A methionine on a short helix of the target, dimethyladenosine transferase from Actinomycetota, lay at the centre of the site examined here, among largely hydrophobic neighbours. The binder was a 63-residue miniprotein of three helices. All structures and effects on binding were computed, by predicting each complex and assessing its interface, and none was measured.

The target sequence was: MQGNVVSVERVIRAPAESIFALLSDAGKHSSFDGSGTVDHSAQRSQPLSLGSKFGMSMRSRPESLFLPYRTTNTVVEFEPDRRIAWKTTIGPGGLIGGRIWRYELEPVDGGTLVRESWDVSEDRQRPMLKLGSMPRQAEDGMRATLERIAALVEP

The starting binder was: MVKEYIILFFKILALDFNLSEEEMEEMLEVFSEYYPDYGITEEEFEEIVEEIEEFMKELEEEQ

Folding the sequences together gives this model.
Amino acid sequence: MQGNVVSVERVIRAPAESIFALLSDAGKHSSFDGSGTVDHSAQRSQPLSLGSKFGMSMRSRPESLFLPYRTTNTVVEFEPDRRIAWKTTIGPGGLIGGRIWRYELEPVDGGTLVRESWDVSEDRQRPMLKLGSMPRQAEDGMRATLERIAALVEP
Amino acid sequence: MVKEYIILFFKILALDFNLSEEEMEEMLEVFSEYYPDYGITEEEFEEIVEEIEEFMKELEEEQ
Repeated sequence: MQGNVVSVERVIRAPAESIFALLSDAGKHSSFDGSGTVDHSAQRSQPLSLGSKFGMSMRSRPESLFLPYRTTNTVVEFEPDRRIAWKTTIGPGGLIGGRIWRYELEPVDGGTLVRESWDVSEDRQRPMLKLGSMPRQAEDGMRATLERIAALVEP
Repeated sequence: MVKEYIILFFKILALDFNLSEEEMEEMLEVFSEYYPDYGITEEEFEEIVEEIEEFMKELEEEQ
């Protein structure tokens, strides 16, 4: 983690447009987030642009509903086929949360260099987010995400 | 209201990052320096700690 940011990179053997099409549609995020924790409404097409809001729900268990919650993701950076980022918050007013998930796409020989970043610089709880294993787990999760995106878009 | 959102924040982190009790205790110690910034009273902070400790015990029993 360099300062308040963890980043991973991967060259994905696909055009930037194919990768950005996944990232810029919230209904497709469950396909590369890979956990199966997103409810079925998240698979419906939801094109994103600057200022778009979309939610992420925890999977409820049939026997109990421990966390009937939603995070709110707000698109804060949007450059077609080049860059998209969203800020994750809990509750009204931005008091809880503020971490940013960012994707940057650069065409290269043989495909697209994709950088994914977890940026806690604007998160009001960042001293706690930087503790323990959370930065390493964010890095591992982002590497897995890029692997899943590659599997969806590469020939 | 703020108290409930803060409890939710800790619970979400515990699940998303598979935090240990020791990691959660460290986070709560850091939060003990900051809770007044959220309008949280000392009594409310103690309630948050109790709720999170109980939550962590429940998570371990499910393993």

In the starting model, that methionine, target Met128, was surrounded by binder Phe9, Phe10, Val30 and Phe31. The binder's first helix ran from the target loop around Leu95, past Tyr69, to Trp118 and Met134, while its second helix covered the target from Arg124 to Met134. Each mutant was made from, and compared with, the best design so far, termed the parent.

The substitution D37K reversed the charge of a second-helix aspartate that only grazed target Arg124. It was predicted to weaken binding and was discarded. The mutant could not be placed reliably on the target, so repulsion between the lysine and Arg124 remained only a plausible explanation.

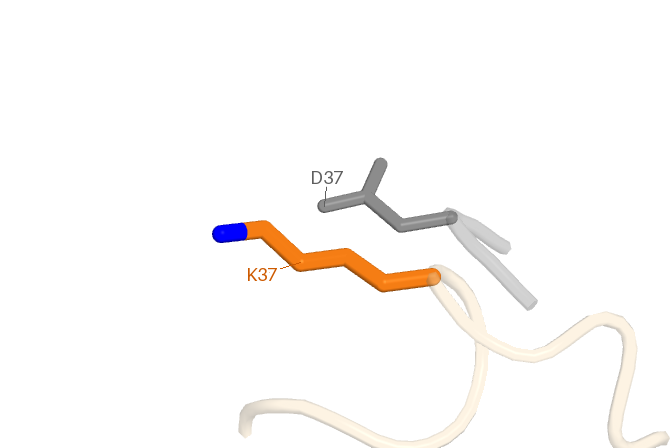
The D37K site, with the old side chain gray and the new one orange; target residues, blue in the close-ups, lie too far away to be drawn here. The close-ups each come from a single predicted structure, whose polar contacts are dashed; some don't hold up in repeat predictions, and the text doesn't count them.

M27Q put a polar amide in place of a second-helix methionine that rested against target Met134. Compared with the parent, it produced far looser predicted binding and was rejected. No trustworthy pose emerged, but glutamine was probably a poor partner for a hydrophobic surface, where its amide would shed water without finding hydrogen bonds in return.

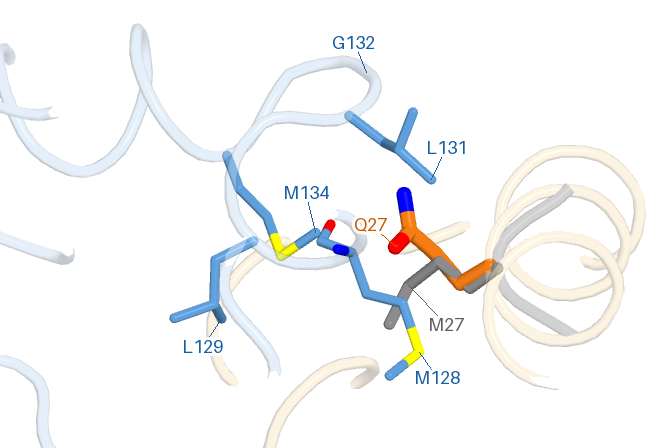
M27Q, laid onto the parent's pose, with target Met128, Leu131 and Met134.

E23Y replaced a second-helix glutamate that was hydrogen-bonded to both the backbone and the side chain of target Ser133. For this mutant, binding was expected to deteriorate, and the parent was kept. Its position on the target was uncertain, leaving the lost hydrogen bonds and the bulk of the ring as possible causes.

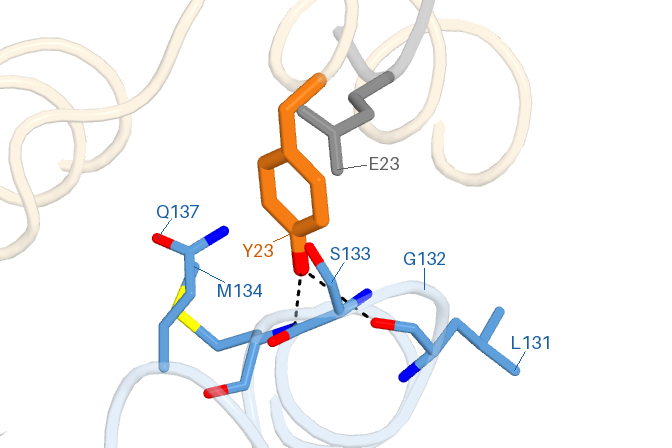
E23Y, with target Leu131, Gly132, Ser133 and Met134.

In the first helix, Y5Q removed a ring that lay over target Gly91 and Pro92. The substitution left modelled binding about as it was and was not adopted. The glutamine packed against target Ile90, as binder Leu8 now did too, which may have compensated for the missing ring.

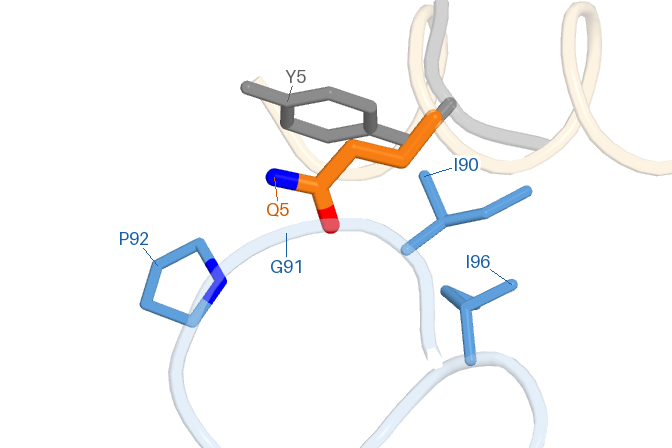
Y5Q, with target Ile90, Gly91, Pro92 and Ile96.

Y34L exchanged a second-helix tyrosine, in contact with target Pro127, for leucine. Relative to the parent it gave tighter predicted binding, and the mutant became the new parent. The leucine only brushed target Met128, and binder Tyr38 lost its hydrogen bond to the backbone of target Arg124. These contacts did not explain the gain, although a smaller side chain may have let the helix sit more comfortably.

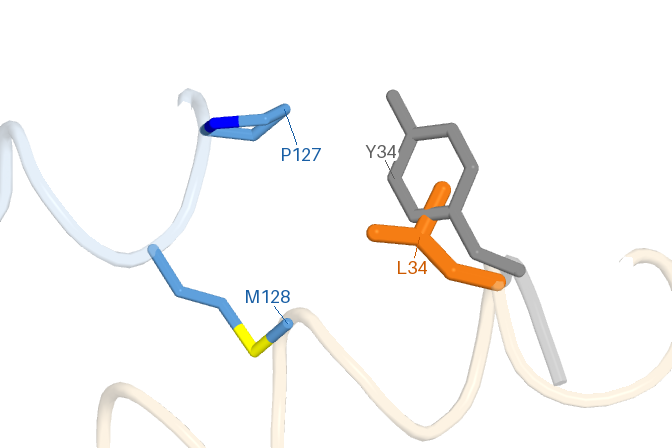
Y34L, with target Pro127 and Met128.

L19V shortened a residue in the loop between the first two helices, where leucine had leaned on target Met134. Computed binding improved, and the valine was carried forward. It scarcely reached Met134, but binder Leu13 shifted its packing from target Leu129 toward that methionine. Binder Tyr5 and Asp16 gained contacts with target Leu95 and Thr37, respectively, while binder Phe17 withdrew from target Gln137 and Ala138. The benefit may therefore have come from a resettling of the first helix.

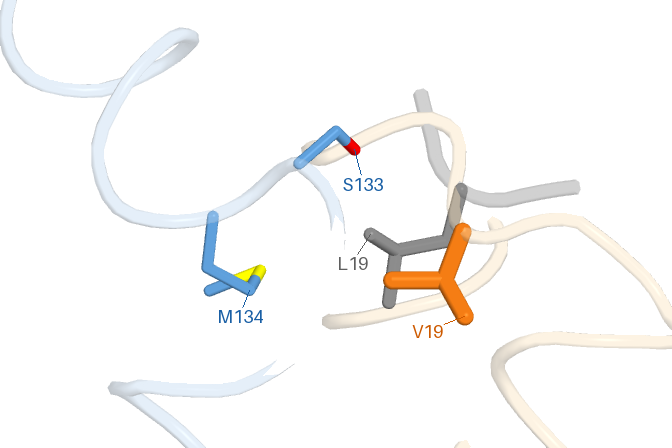
L19V, with target Ser133 and Met134.

F55Y added a hydroxyl to a third-helix phenylalanine that touched target Leu65. It left predicted binding essentially unaltered, and the parent stood. The tyrosine made only glancing contact with target Leu65 and Leu67, suggesting that this edge of the interface tolerated the hydroxyl without making use of it.

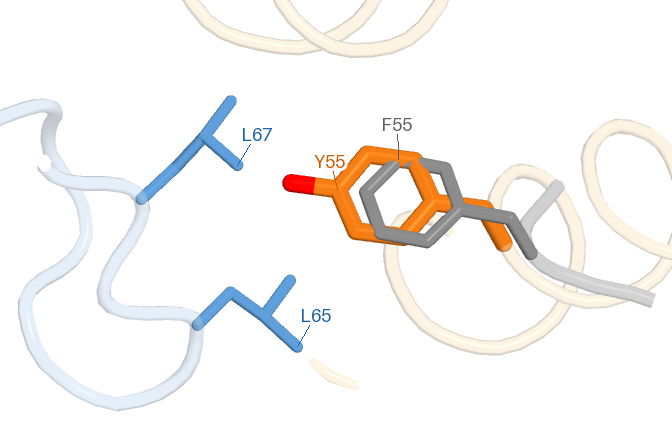
F55Y, with target Leu65 and Leu67.

L34F restored an aromatic ring where the parent's leucine now lay against target Pro127. It produced looser modelled binding than the parent and was dropped. The phenylalanine touched both Pro127 and Met128 of the target, so wider contact was no advantage in itself. Since leucine had outperformed both tyrosine and phenylalanine, a ring was probably too bulky or rigid here.

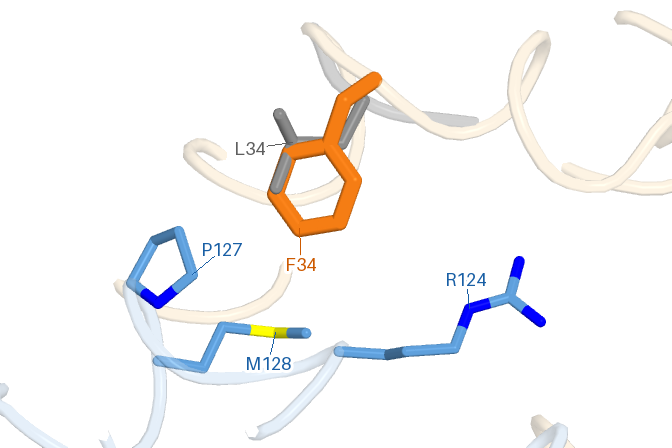
L34F, with target Arg124, Pro127 and Met128.

D16E lengthened a first-helix aspartate that contacted target Thr37 and Ser60 and formed hydrogen bonds with target Ser60 and Tyr69. Binding was predicted to deteriorate, so aspartate was retained. Glutamate preserved both hydrogen bonds and packed against Thr37 and Tyr69, while binder Phe17 regained target Gln137. The contacts offered no clear cause, though holding a more flexible side chain in place may have carried a cost.

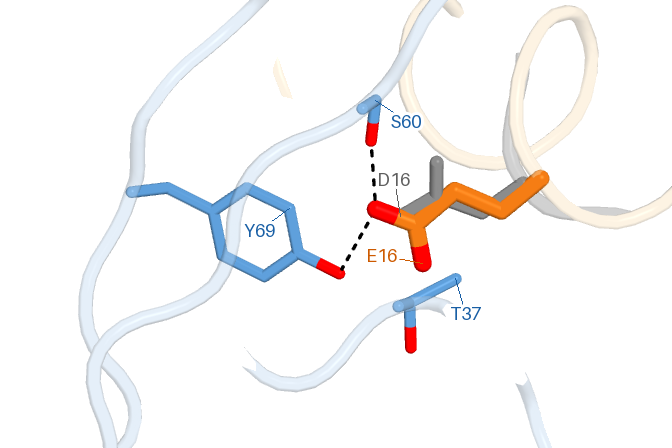
D16E, with target Thr37, Ser60 and Tyr69.

Y5V placed a short, branched side chain where the parent's tyrosine spanned target Ile90, Gly91, Pro92, Leu95 and Ile96. The substitution weakened computed binding and was set aside. Valine reached only Leu95 and Ile96, and binder Lys11 lost contact with target Leu67. Because glutamine had been tolerated in an earlier parent, reach toward Ile90 or compatibility with a helix probably mattered more than aromaticity.

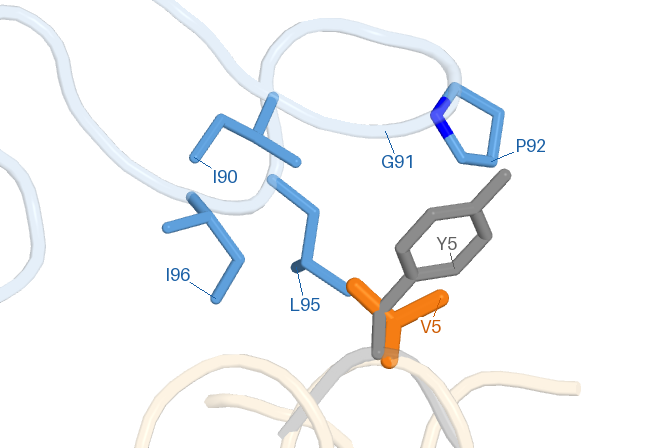
Y5V, with target Ile90, Pro92, Leu95 and Ile96.

Near the end of the third helix, E62L replaced a glutamate that hydrogen-bonded to target Ser64 and lay against both it and target Leu65. Predicted binding was roughly equivalent to that of the parent, which was kept. Leucine retained only the Leu65 contact, implying that the hydrogen bond, probably exposed to water, contributed little.

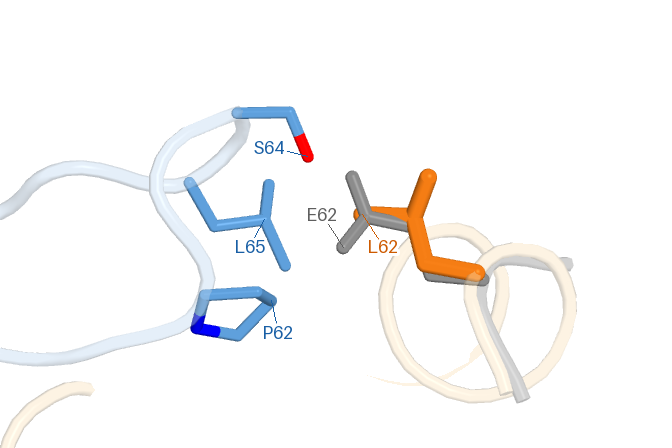
E62L, with target Pro62, Ser64 and Leu65.

E23Y was then made in the current parent, again removing the glutamate's hydrogen bonds to target Ser133. Modelled binding worsened in this background too, and the mutant was discarded. The tyrosine hydrogen-bonded to the backbone of target Leu131 and pressed against target Leu131, Gly132 and Met134, while binder Met27 lost its contact with Met134. The ring may have won these contacts by crowding its neighbours.

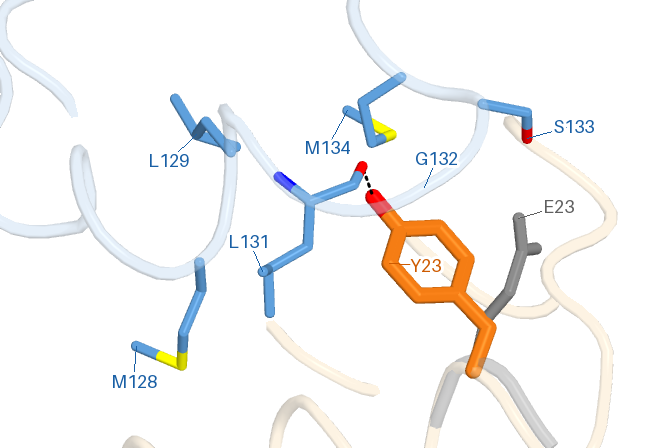
E23Y in the later parent, with target Leu131, Gly132, Ser133 and Met134.

L15I moved the branch point of a first-helix side chain that rested on target Ser60 and Leu67. It was predicted to leave binding much as it was and was not carried forward. Isoleucine met the same partners, so either hydrophobic shape appeared to serve.

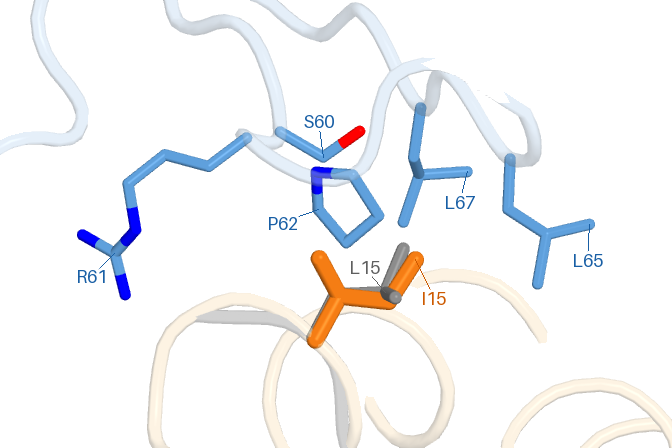
L15I, with target Ser60, Leu65 and Leu67.

E62N introduced a short, neutral amide in place of the glutamate that engaged target Ser64 and Leu65. Computed binding was comparable to the parent's, and the parent was retained. Asparagine lost the hydrogen bond to Ser64 and merely skimmed Leu65, while binder Phe17 picked up target Gln137. As with leucine, the result suggested a permissive position.

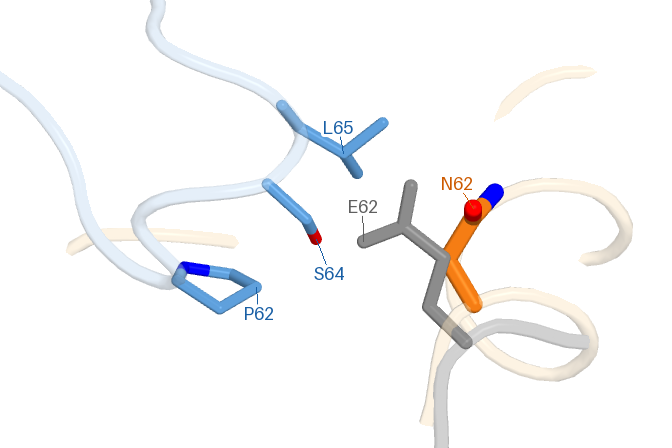
E62N, with target Pro62, Ser64 and Leu65.

A double mutant combined E23L and E62A, removing the glutamates that hydrogen-bonded to target Ser133 and Ser64, respectively. Binding was predicted to improve, and both substitutions passed into the parent. Binder Leu23 settled against target Leu131 and Gly132, Ala62 touched target Leu65, and binder Leu15 also reached Leu65. The earlier indifference of position 62 hinted that hydrophobic packing by Leu23, less bulky than tyrosine, was involved, but neither substitution was tested alone, so the gain belonged to the pair.

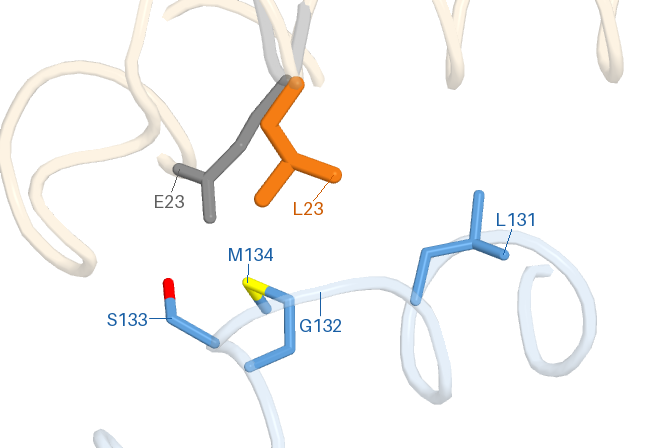
E23L of the double mutant, with target Leu131, Gly132, Ser133 and Met134.

M27V shortened the methionine that by now contacted target Met128, Leu131 and Met134. It strengthened modelled binding and was adopted. Valine kept only the Met128 contact, but binder Phe17 gained packing against target Trp118, binder Val19 against target Met134, and binder Asn18 formed a hydrogen bond with target Gln137. Binder Leu15 and Ala62 lost touch with target Leu65. Taken with M27Q, this suggested that the position needed a nonpolar residue, and that a compact one let the nearby binder loop approach the target.

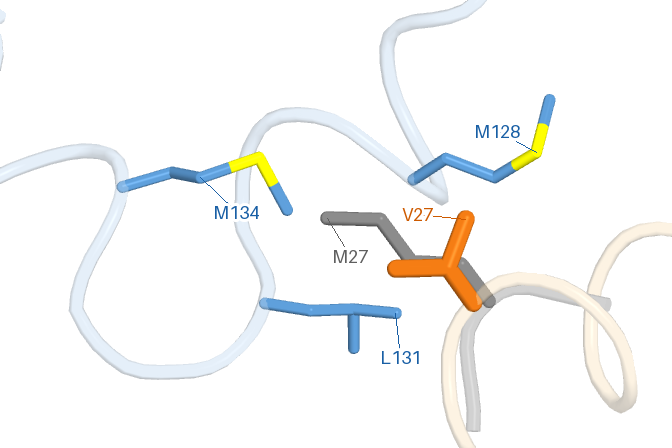
M27V, with target Met128, Leu131 and Met134.

F17L removed the ring at the end of the first helix that lay against target Trp118 and Met134. It gave looser predicted binding than the parent and was rejected. Leucine kept both partners and added target Gln137 and Ala138, and binder Leu8 and Leu23 gained contacts as well. However, binder Tyr5 parted from target Leu95, binder Phe9 from target Met128, and binder Asp16 lost its hydrogen bond to target Tyr69. The ring may thus have helped to seat the whole helix.

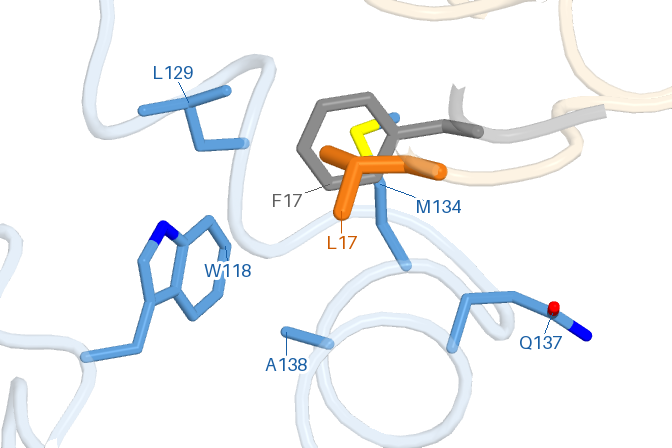
F17L, with target Trp118, Met134, Gln137 and Ala138.

L15T and F17Q together made two first-helix positions polar, where leucine had contacted target Ser60 and Leu67, and phenylalanine target Trp118 and Met134. For this mutant, binding was expected to deteriorate sharply, and the parent was kept. The threonine hardly reached Leu67, and the glutamine only grazed target Glu63. The hydrogen bonds from binder Asp16 and Asn18 to target Tyr69 and Gln137 disappeared, as did the contact of binder Tyr5 with target Leu95. Loss of hydrophobic anchoring was the likely cause, though it could not be apportioned between the substitutions.

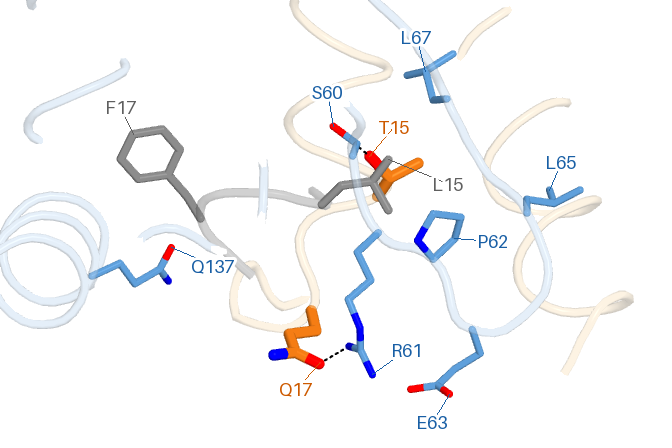
L15T and F17Q, with target Ser60, Glu63, Leu67 and Gln137.

The best design overall carried L19V, E23L, M27V, Y34L and E62A. Its interface was modelled with confidence, and its predicted binding was far better than that of the starting binder.

Its sequence was: MVKEYIILFFKILALDFNVSEELMEEVLEVFSELYPDYGITEEEFEEIVEEIEEFMKELEEAQ

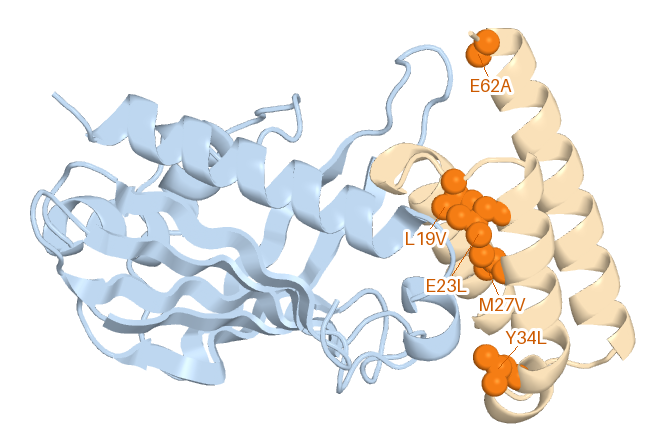
The final complex, with the target pale blue, the binder pale orange and the side chains that differ from the start as orange spheres.

The predictions favored a mainly hydrophobic interface carried by the binder's first two helices. In the first, they favored an aromatic ring at position 17 against target Trp118 and Met134, leucine or isoleucine at 15 against target Leu67, and a side chain at 5 long enough to reach target Ile90. In the second, they favored aliphatic residues of modest size: valine at 27 against target Met128, leucine at 34 against target Pro127 and, in company with Ala62, leucine at 23 beside target Leu131. Valine was likewise preferred at loop position 19. Binder Phe9, Phe10, Val30 and Phe31 still enclosed target Met128, although they were never varied.

Hydrogen bonds supplemented this packing, notably from binder Asp16, Asn18 and Tyr38 to target Tyr69, Gln137 and Gln125, with aspartate preferred over glutamate at 16. Binder positions 55 and 62 tolerated the substitutions tried. The predictions disfavored tyrosine at 23, aromatic rings at 34, valine at 5, leucine at 17 and lysine at 37, and most strongly disfavored polar replacements for the hydrophobic residues at 27, or at 15 and 17 together.